# Minibinder design against a bacterial rhodanese domain-containing protein

The site on this bacterial rhodanese domain-containing protein posed a mixed chemical problem. Its helices presented leucines and tyrosines among charged and amide side chains, while a neighbouring loop offered backbone groups for hydrogen bonding. A binder had to cover greasy surface without stranding the polar groups around it.

Target sequence: MKLGYTDVYCFRGGIPEWRSFSYPMVVNEASMKMRIKKLKPKKLAKLMKKTDIFVVDVRPKDFKRDSSFIIGSIHCPLLDLTERYHEFPKDKQIVLTDWAMRQSPLAAKYLINEGYPVIGVLKGGIERWKHDNLPVENR

Starting binder, 63 residues: EPPDYPFVIVTVPDPDTGEPKLAIVQSKSDDKGKPSKPKTITFPSGRRVKVYFRNGRLHIEEV

Folding the sequences together gives this model.
């Protein structure tokens, strides 16, 4: 069964009357339809040489597979994004990355919905970036 | 092995104004009825809610 709910309501008029709501599924419908550009690693690397690109890596804090990051990138785990996104520049182009592009499109959609100038995600993530022998730093 | 994080963007209306606030919530189901990790949302008024999934349903509880 397909369920396309996008909103959840609290009852107007008072917290003492409100306990909780339960819905079968709630998904932000606009984010489902949003297309996110995927930038190949070498293309992103060229852009970063010409423009001050704000790169955000959304891998979890406890990501054990790899400790390397694109040089100059900011580590903001996906679950922290809703608290930290206001720290990001609104006057710089933003690219999201993670290990293999599984979560970066969701992060991109979030930031676009918050009015940030996201130009895309790193195609193939840090995994492909490293496979292409592009520079990283260990952290 | 990287974690498989089934996350979704949900819209949570401000309980005082009705204005939508976006959240990223773990939607992973648990066949034993265990809830997903809750996400706490704080609204401008200082009111806070926990948002989580349980048995395929979204729960919002004021804290």
């Amino acid at each position: 069964m397909k369920l396309g709910y996008t909103d959840v309501y609290c009852f107007r008029g008072g917290i003492p009357e409100w306990r909780s709501f339960s819905y079968p599924m709630v998904v932000n419908e606009a984010s489902m339809k949003m297309r996110i550009k995927k930038l190949k690693p070498k293309k992103l690397a060229k852009l970063m040489k010409k423009t001050d690109i704000f790169v955000v890596d959304v891998r979890p804090k406890d990501f054990k597979r790899d400790s390397s990051f694109i040089i100059g990138s900011i580590h903001c785990p996906l679950l922290d994004l809703t608290e930290r996104y206001h720290e990001f520049p609104k006057d710089k182009q933003i690219v999201l990355t993670d290990w293999a592009m599984r979560q970066s499109p969701l992060a991109a959609k979030y930031l676009i919905n918050e009015g940030y100038p996201v130009i895309g995600v790193l195609k193939g993530g840090i995994e492909r970036w490293k496979h292409d022998n592009l520079p990283v730093e260990n952290r | 092995e990287p974690p498989d994080y089934p996350f979704v963007i949900v819209t949570v209306p401000d309980p005082d104004t009705g204005e939508p606030k976006l959240a990223i919530v773990q939607s992973k189901s648990d066949d034993k009825g265990k809830p997903s990790k809750p996400k706490t949302i704080t609204f401008p008024s200082g009111r806070r809610v926990k948002v989580y999934f349980r048995n395929g349903r979204l729960h919002i509880e004021e804290v």

All structures and effects on binding here were computational judgments of a predicted interface, and none was measured.

At the start, binder Phe7, Ile9, Leu22 and Ile24 covered a patch that included target Leu78, Leu79, Leu106 and Tyr110. Binder Ile9 also paired its backbone with target Asn28, and binder Lys39 formed a salt bridge with target Glu83. Each round applied substitutions to the best design so far, called the template.

Round 1. With Glu62→Asp, predicted affinity was neither gained nor lost, and the template stayed. Binder Glu62, on strand 5, had rested against target Trp18, whereas the shorter aspartate found no lasting partner. The pose moved and binder Lys39 lost its hydrogen bond to target Thr82, apparently at little cost.

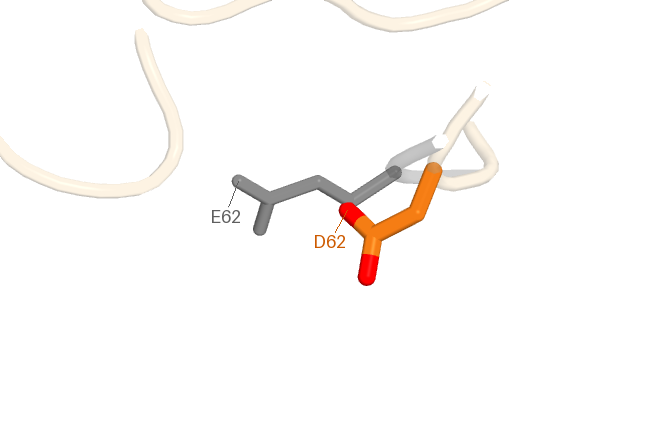
Glu62→Asp with the old binder laid onto the new pose, old side chain gray and new one orange; target residues, blue in other close-ups, were too distant to draw. The close-ups each come from a single predicted structure, whose polar contacts are dashed; a bond that most other predictions lack is treated as absent in the text.

Round 2. Had Leu22→His + Ser29→Tyr been adopted, the target would have been held more weakly, by prediction. Binder Leu22, on strand 2, had lain against target Tyr110 and Asn113, while Ser29, in a binder loop, had no stable contact. The variant could not be placed reliably, so its contacts offered no explanation.

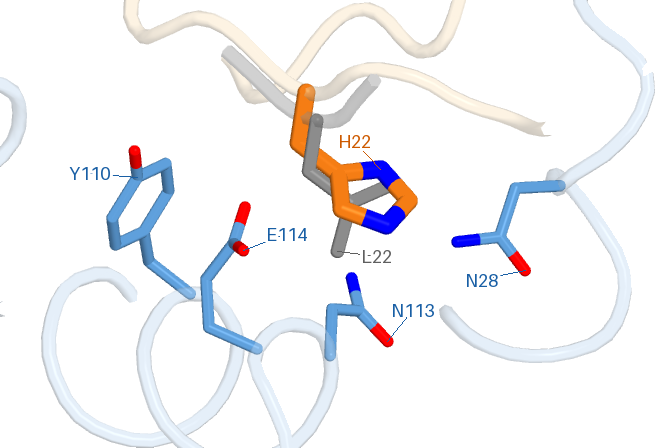
Leu22→His with target Asn28, Tyr110, Asn113 and Glu114.

Round 3. The computed ranking placed Phe7→Ile + Pro13→Ala below the template. On binder strand 1, Phe7 had covered target Leu78, Leu79 and Gln103, and Pro13 had met target Val8. No trustworthy pose emerged. Smaller side chains may have covered these surfaces less well, but the two effects could not be separated.

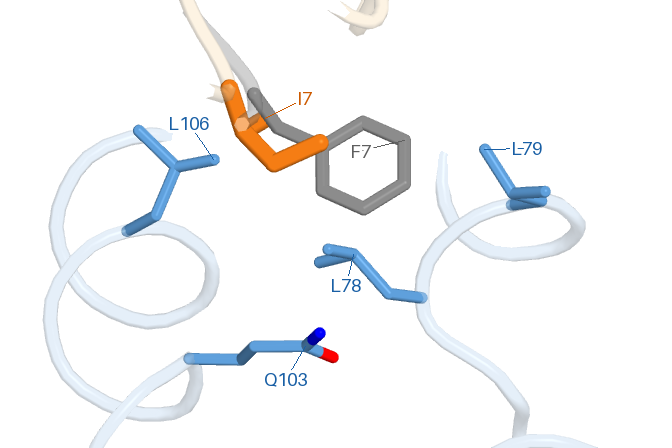
Phe7→Ile, laid onto the earlier design's pose, with target Leu78, Leu79, Gln103 and Leu106.

Round 4. The modelled affinity of Tyr5→Met + Thr11→Ile + Leu58→Phe was lower than the template's. Binder Tyr5 had touched target Pro60 and Gln103, and binder Thr11 had hydrogen-bonded to target Asn28, which an isoleucine side chain cannot do. Binder Leu58 had met target Val26 and paired backbones with target Tyr23. The variant's placement was too uncertain to show which change mattered.

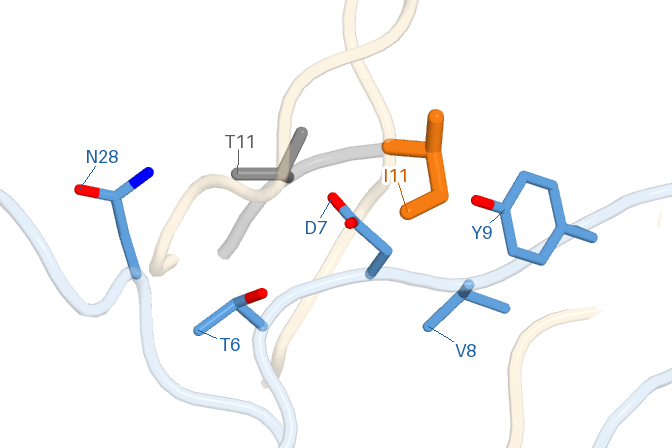
Thr11→Ile, laid onto the earlier design's pose, with target Thr6, Asp7, Val8, Tyr9 and Asn28.

Round 5. For Leu22→Arg + Ile60→Ala, the predicted consequence for complex formation was a gain, and this became the template. Binder Arg22 kept leucine's packing against target Tyr110 and Asn113, added backbone-involving hydrogen bonds with both, and formed a salt bridge with target Glu114. Arginine's long stem and charged tip plausibly suited an aromatic surface bordered by an acid. In the shifted pose, binder Ala60 lacked isoleucine's contact with target Trp18 and backbone bond to target Phe21. Neither substitution was tested alone.

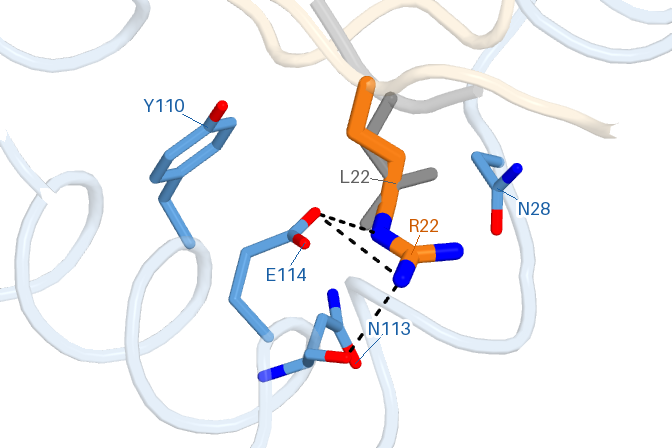
Leu22→Arg with target Asn28, Tyr110, Asn113 and Glu114.

Round 6. The Asp14→Glu + Glu62→Asn variant was predicted to bind worse than the template. Neither binder position had held a steady contact, and afterwards Glu14 only grazed target Tyr23. The binder shifted, parting its Lys39 from target Thr82 and its Leu58 from target Thr6, so the cost may have been indirect.

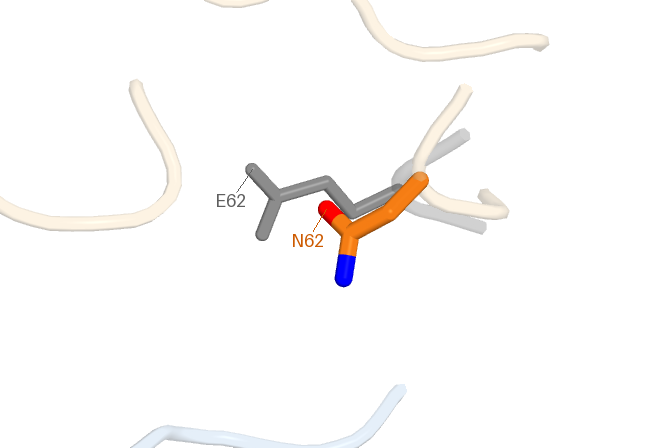
Glu62→Asn with the old binder laid onto the new pose and no target residue near enough to draw.

Round 7. As a result of Ile41→Val, predicted affinity was lost. Neither side chain at this strand 3 position engaged the target steadily. Binder Ile24 gained packing against target Thr82, and binder Lys39 exchanged its packing there for a hydrogen bond. These contacts did not explain the decline.

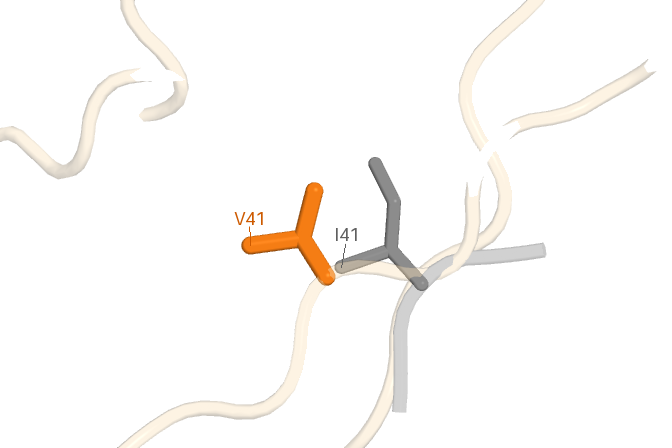
Ile41→Val, with no target residue near enough to draw.

Round 8. With Pro6→Glu + Glu62→Pro, the target was expected to be held more tightly, and both were carried forward. Binder loop position 6 gave up a faint contact with target Gln103, while binder Pro62 just reached target Arg19. Binder Leu58 left target Thr6. Nothing in these small changes clearly accounted for the gain.

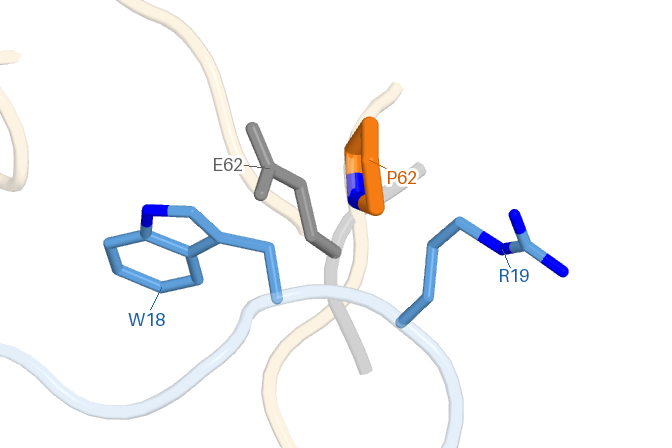
Glu62→Pro with target Trp18 and Arg19.

Round 9. Modelling placed Val8→Ile + Glu61→Asp below the template. Binder Val8, on strand 1, had sat against target Val27, but the larger isoleucine only brushed target Val27, Met32 and Leu106. Binder position 61 remained unengaged. The pose moved and binder Lys39 lost its salt bridge to target Glu83, perhaps because the extra bulk seated the strand differently.

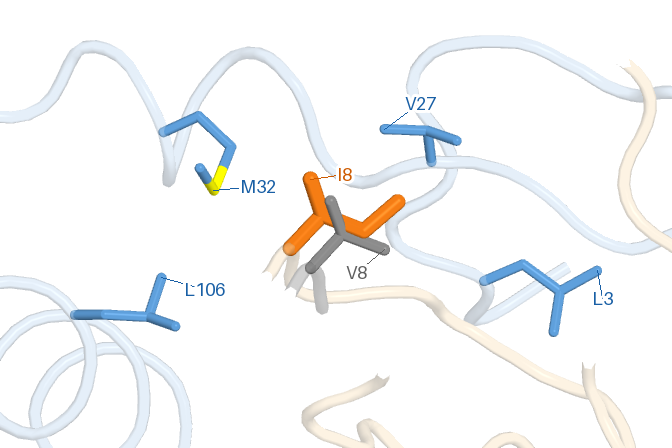
Val8→Ile with target Leu3, Val27, Met32 and Leu106.

Round 10. For Tyr5→Lys + Thr11→Trp + Glu61→Gln, computed affinity was far lower than the template's. Binder Thr11 had skimmed target Met25; tryptophan instead leaned on target Asn28 and paired backbones with target Val26. The other positions, previously free, made only glancing contacts. The binder shifted, its Lys39 switching salt bridges from target Glu83 to Asp80. The added contacts evidently did not make a better interface.

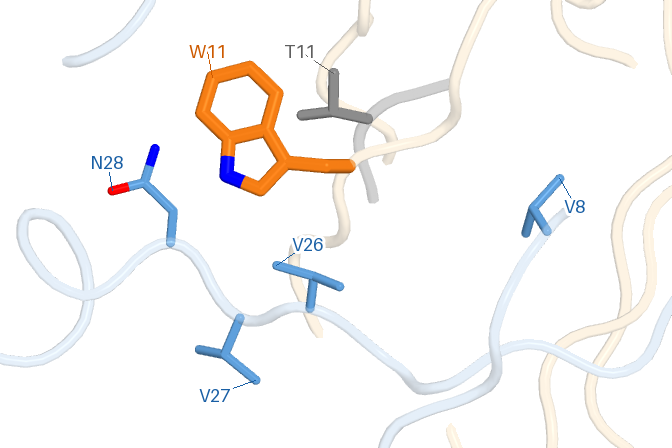
Thr11→Trp with target Val8, Val26, Val27 and Asn28.

Round 11. Lys39→Val brought a predicted gain in complex formation and gave the next template. On binder strand 3, lysine had bonded to the backbone of target Leu79 and formed a salt bridge with target Glu83. Valine packed against that leucine instead. As the pose adjusted, binder Lys37 also reached it, and binder Thr42 hydrogen-bonded to target Glu83. A compact nonpolar group probably suited the leucine surface while leaving the acid free for another partner.

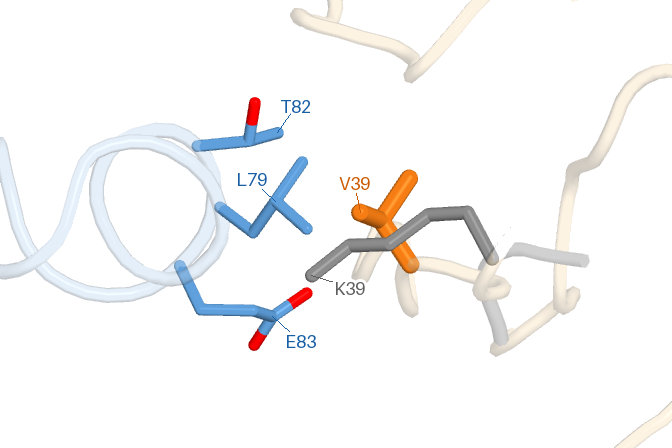
Lys39→Val with target Leu79, Thr82 and Glu83.

Round 12. The Pro15→Asn + Arg22→His variant bound far worse than the template in the prediction. Binder His22 stayed on target Tyr110 but lost arginine's contacts with target Asn113 and Glu114, as might be expected of a shorter, mostly neutral side chain. Binder Asn15 newly met target Trp18, the pose moved, and binder Thr42 let go of target Glu83. Losing arginine was a likely cause, though not an isolated one.

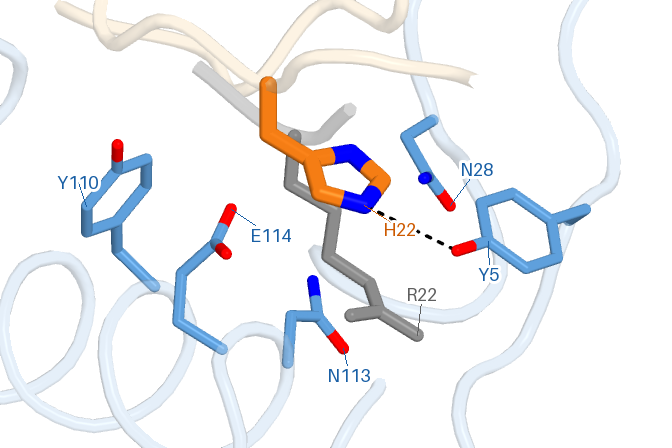
Arg22→His with target Tyr5, Asn28, Tyr110, Asn113 and Glu114.

Round 13. As a result of Tyr5→Phe + Pro13→Asp + Asp14→Ser, computed affinity fell. Binder position 13, previously unengaged, gained a salt bridge with target Arg12, while Ser14 stayed free. However, the pose shifted, binder positions 5 and 9 both left target Met32, and binder Thr42 lost its backbone hydrogen bond to target Glu83. The new charge pair apparently could not compensate.

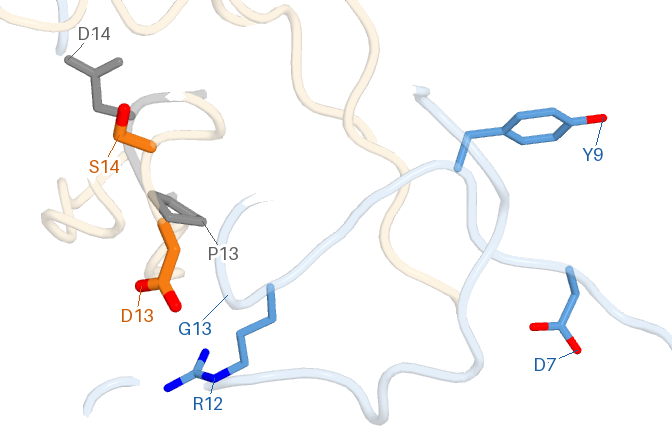
Pro13→Asp + Asp14→Ser with target Asp7, Tyr9, Arg12 and Gly13.

Round 14. Had Phe7→Met + Ala23→Gln been adopted, the predicted hold on the target would have been far weaker. Binder Met7 kept target Leu78 and Leu79 but missed Gln103. Binder Ala23 had fitted against target Thr82, which glutamine only grazed, and binder Ile24 lost its backbone hydrogen bond to that threonine. The larger residue at 23 may have displaced strand 2.

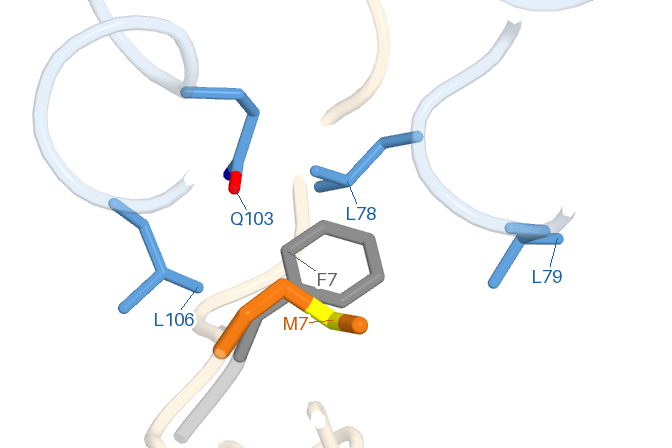
Phe7→Met with target Leu78, Leu79, Gln103 and Leu106.

Round 15. The calculation ranked Phe7→Leu + Glu61→Arg below the template. Like methionine, binder Leu7 retained target Leu78 and Leu79 without reaching Gln103. Binder Arg61 made a marginal new contact with target Ser20, and in the altered pose binder Tyr5 left target Met32. This suggested that phenylalanine's broad ring spanned the patch better than an aliphatic chain.

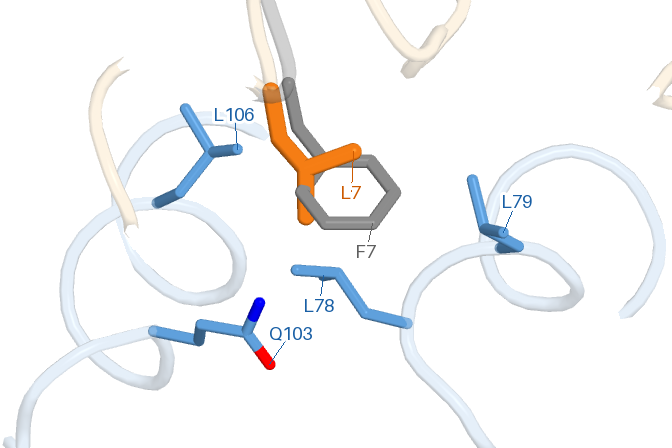
Phe7→Leu with target Leu78, Leu79, Gln103 and Leu106.

Round 16. The modelled affinity of Ile9→Met + Ile41→Val + Leu58→His was higher than the template's, and all three were kept. Binder Met9 preserved the backbone pairing with target Asn28 and the packing on target Leu106, Lys109 and Tyr110, trading Met32 for packing on Asn28 and Ser31. Binder His58 settled against target Met25, which leucine had only skimmed. Binder Lys21 reached target Tyr85, and binder Ile24 moved from target Leu81 to Leu106. Binder Val41, unfavorable alone in round 7, remained peripheral.

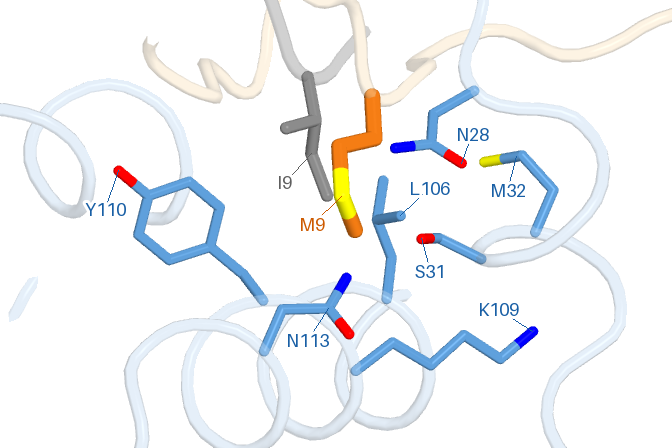
Ile9→Met with target Asn28, Ser31, Met32, Leu106, Lys109 and Tyr110.

Round 17. The Met9→Ile variant was predicted to bind worse, so methionine stayed. This reversal isolated position 9 as a contributor. Isoleucine touched all of methionine's partners plus target Met32, but binder Ile24 slipped from target Leu106 back to Leu81. The flexible, unbranched methionine may have let neighbouring side chains fit better.

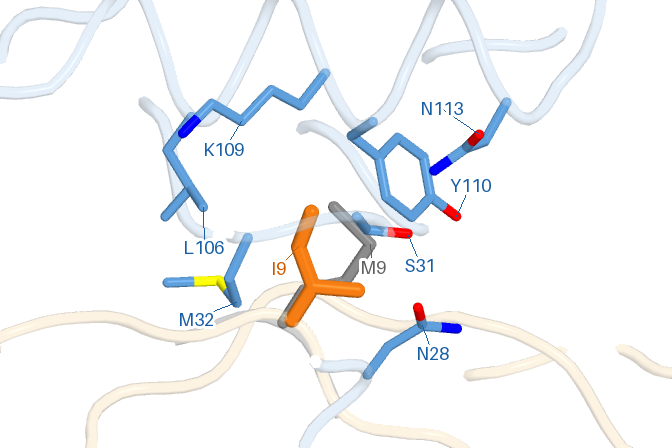
Met9→Ile with target Asn28, Ser31, Met32, Leu106, Lys109 and Tyr110.

The best design came from round 16. It ranked far above the start, had a confidently predicted interface, and carried Pro6→Glu + Ile9→Met + Leu22→Arg + Lys39→Val + Ile41→Val + Leu58→His + Ile60→Ala + Glu62→Pro.

Final binder: EPPDYEFVMVTVPDPDTGEPKRAIVQSKSDDKGKPSKPVTVTFPSGRRVKVYFRNGRHHAEPV

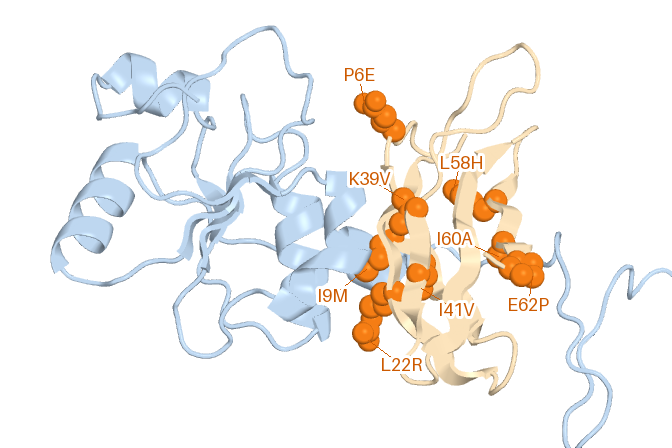
The whole final complex, target pale blue and binder pale orange, with side chains that differ from the start as orange spheres.

The predictions favored a nonpolar centre on binder strands 1 to 3: an aromatic ring at 7 over target Leu78, Leu79 and Gln103, methionine at 9 against target Leu106 and Tyr110, and valine rather than lysine at 39 beside target Leu79. Binder Ile24, never varied, shared this surface. Around it they favored arginine at 22, reaching across target Tyr110 to Glu114, and poses that kept hydrogen bonds from binder positions 9, 24 and 42 to target Asn28, Thr82 and Glu83, respectively.

They disfavored variants with aliphatic residues at binder position 7, histidine at 22, or more bulk at 8, 11 or 23. Those substitutions all came with others, so the preferences at 9 and 39, each tested alone, were the firmest. Overall, the predictions favored preserving the central fit over adding outlying contacts that came with a disturbed pose.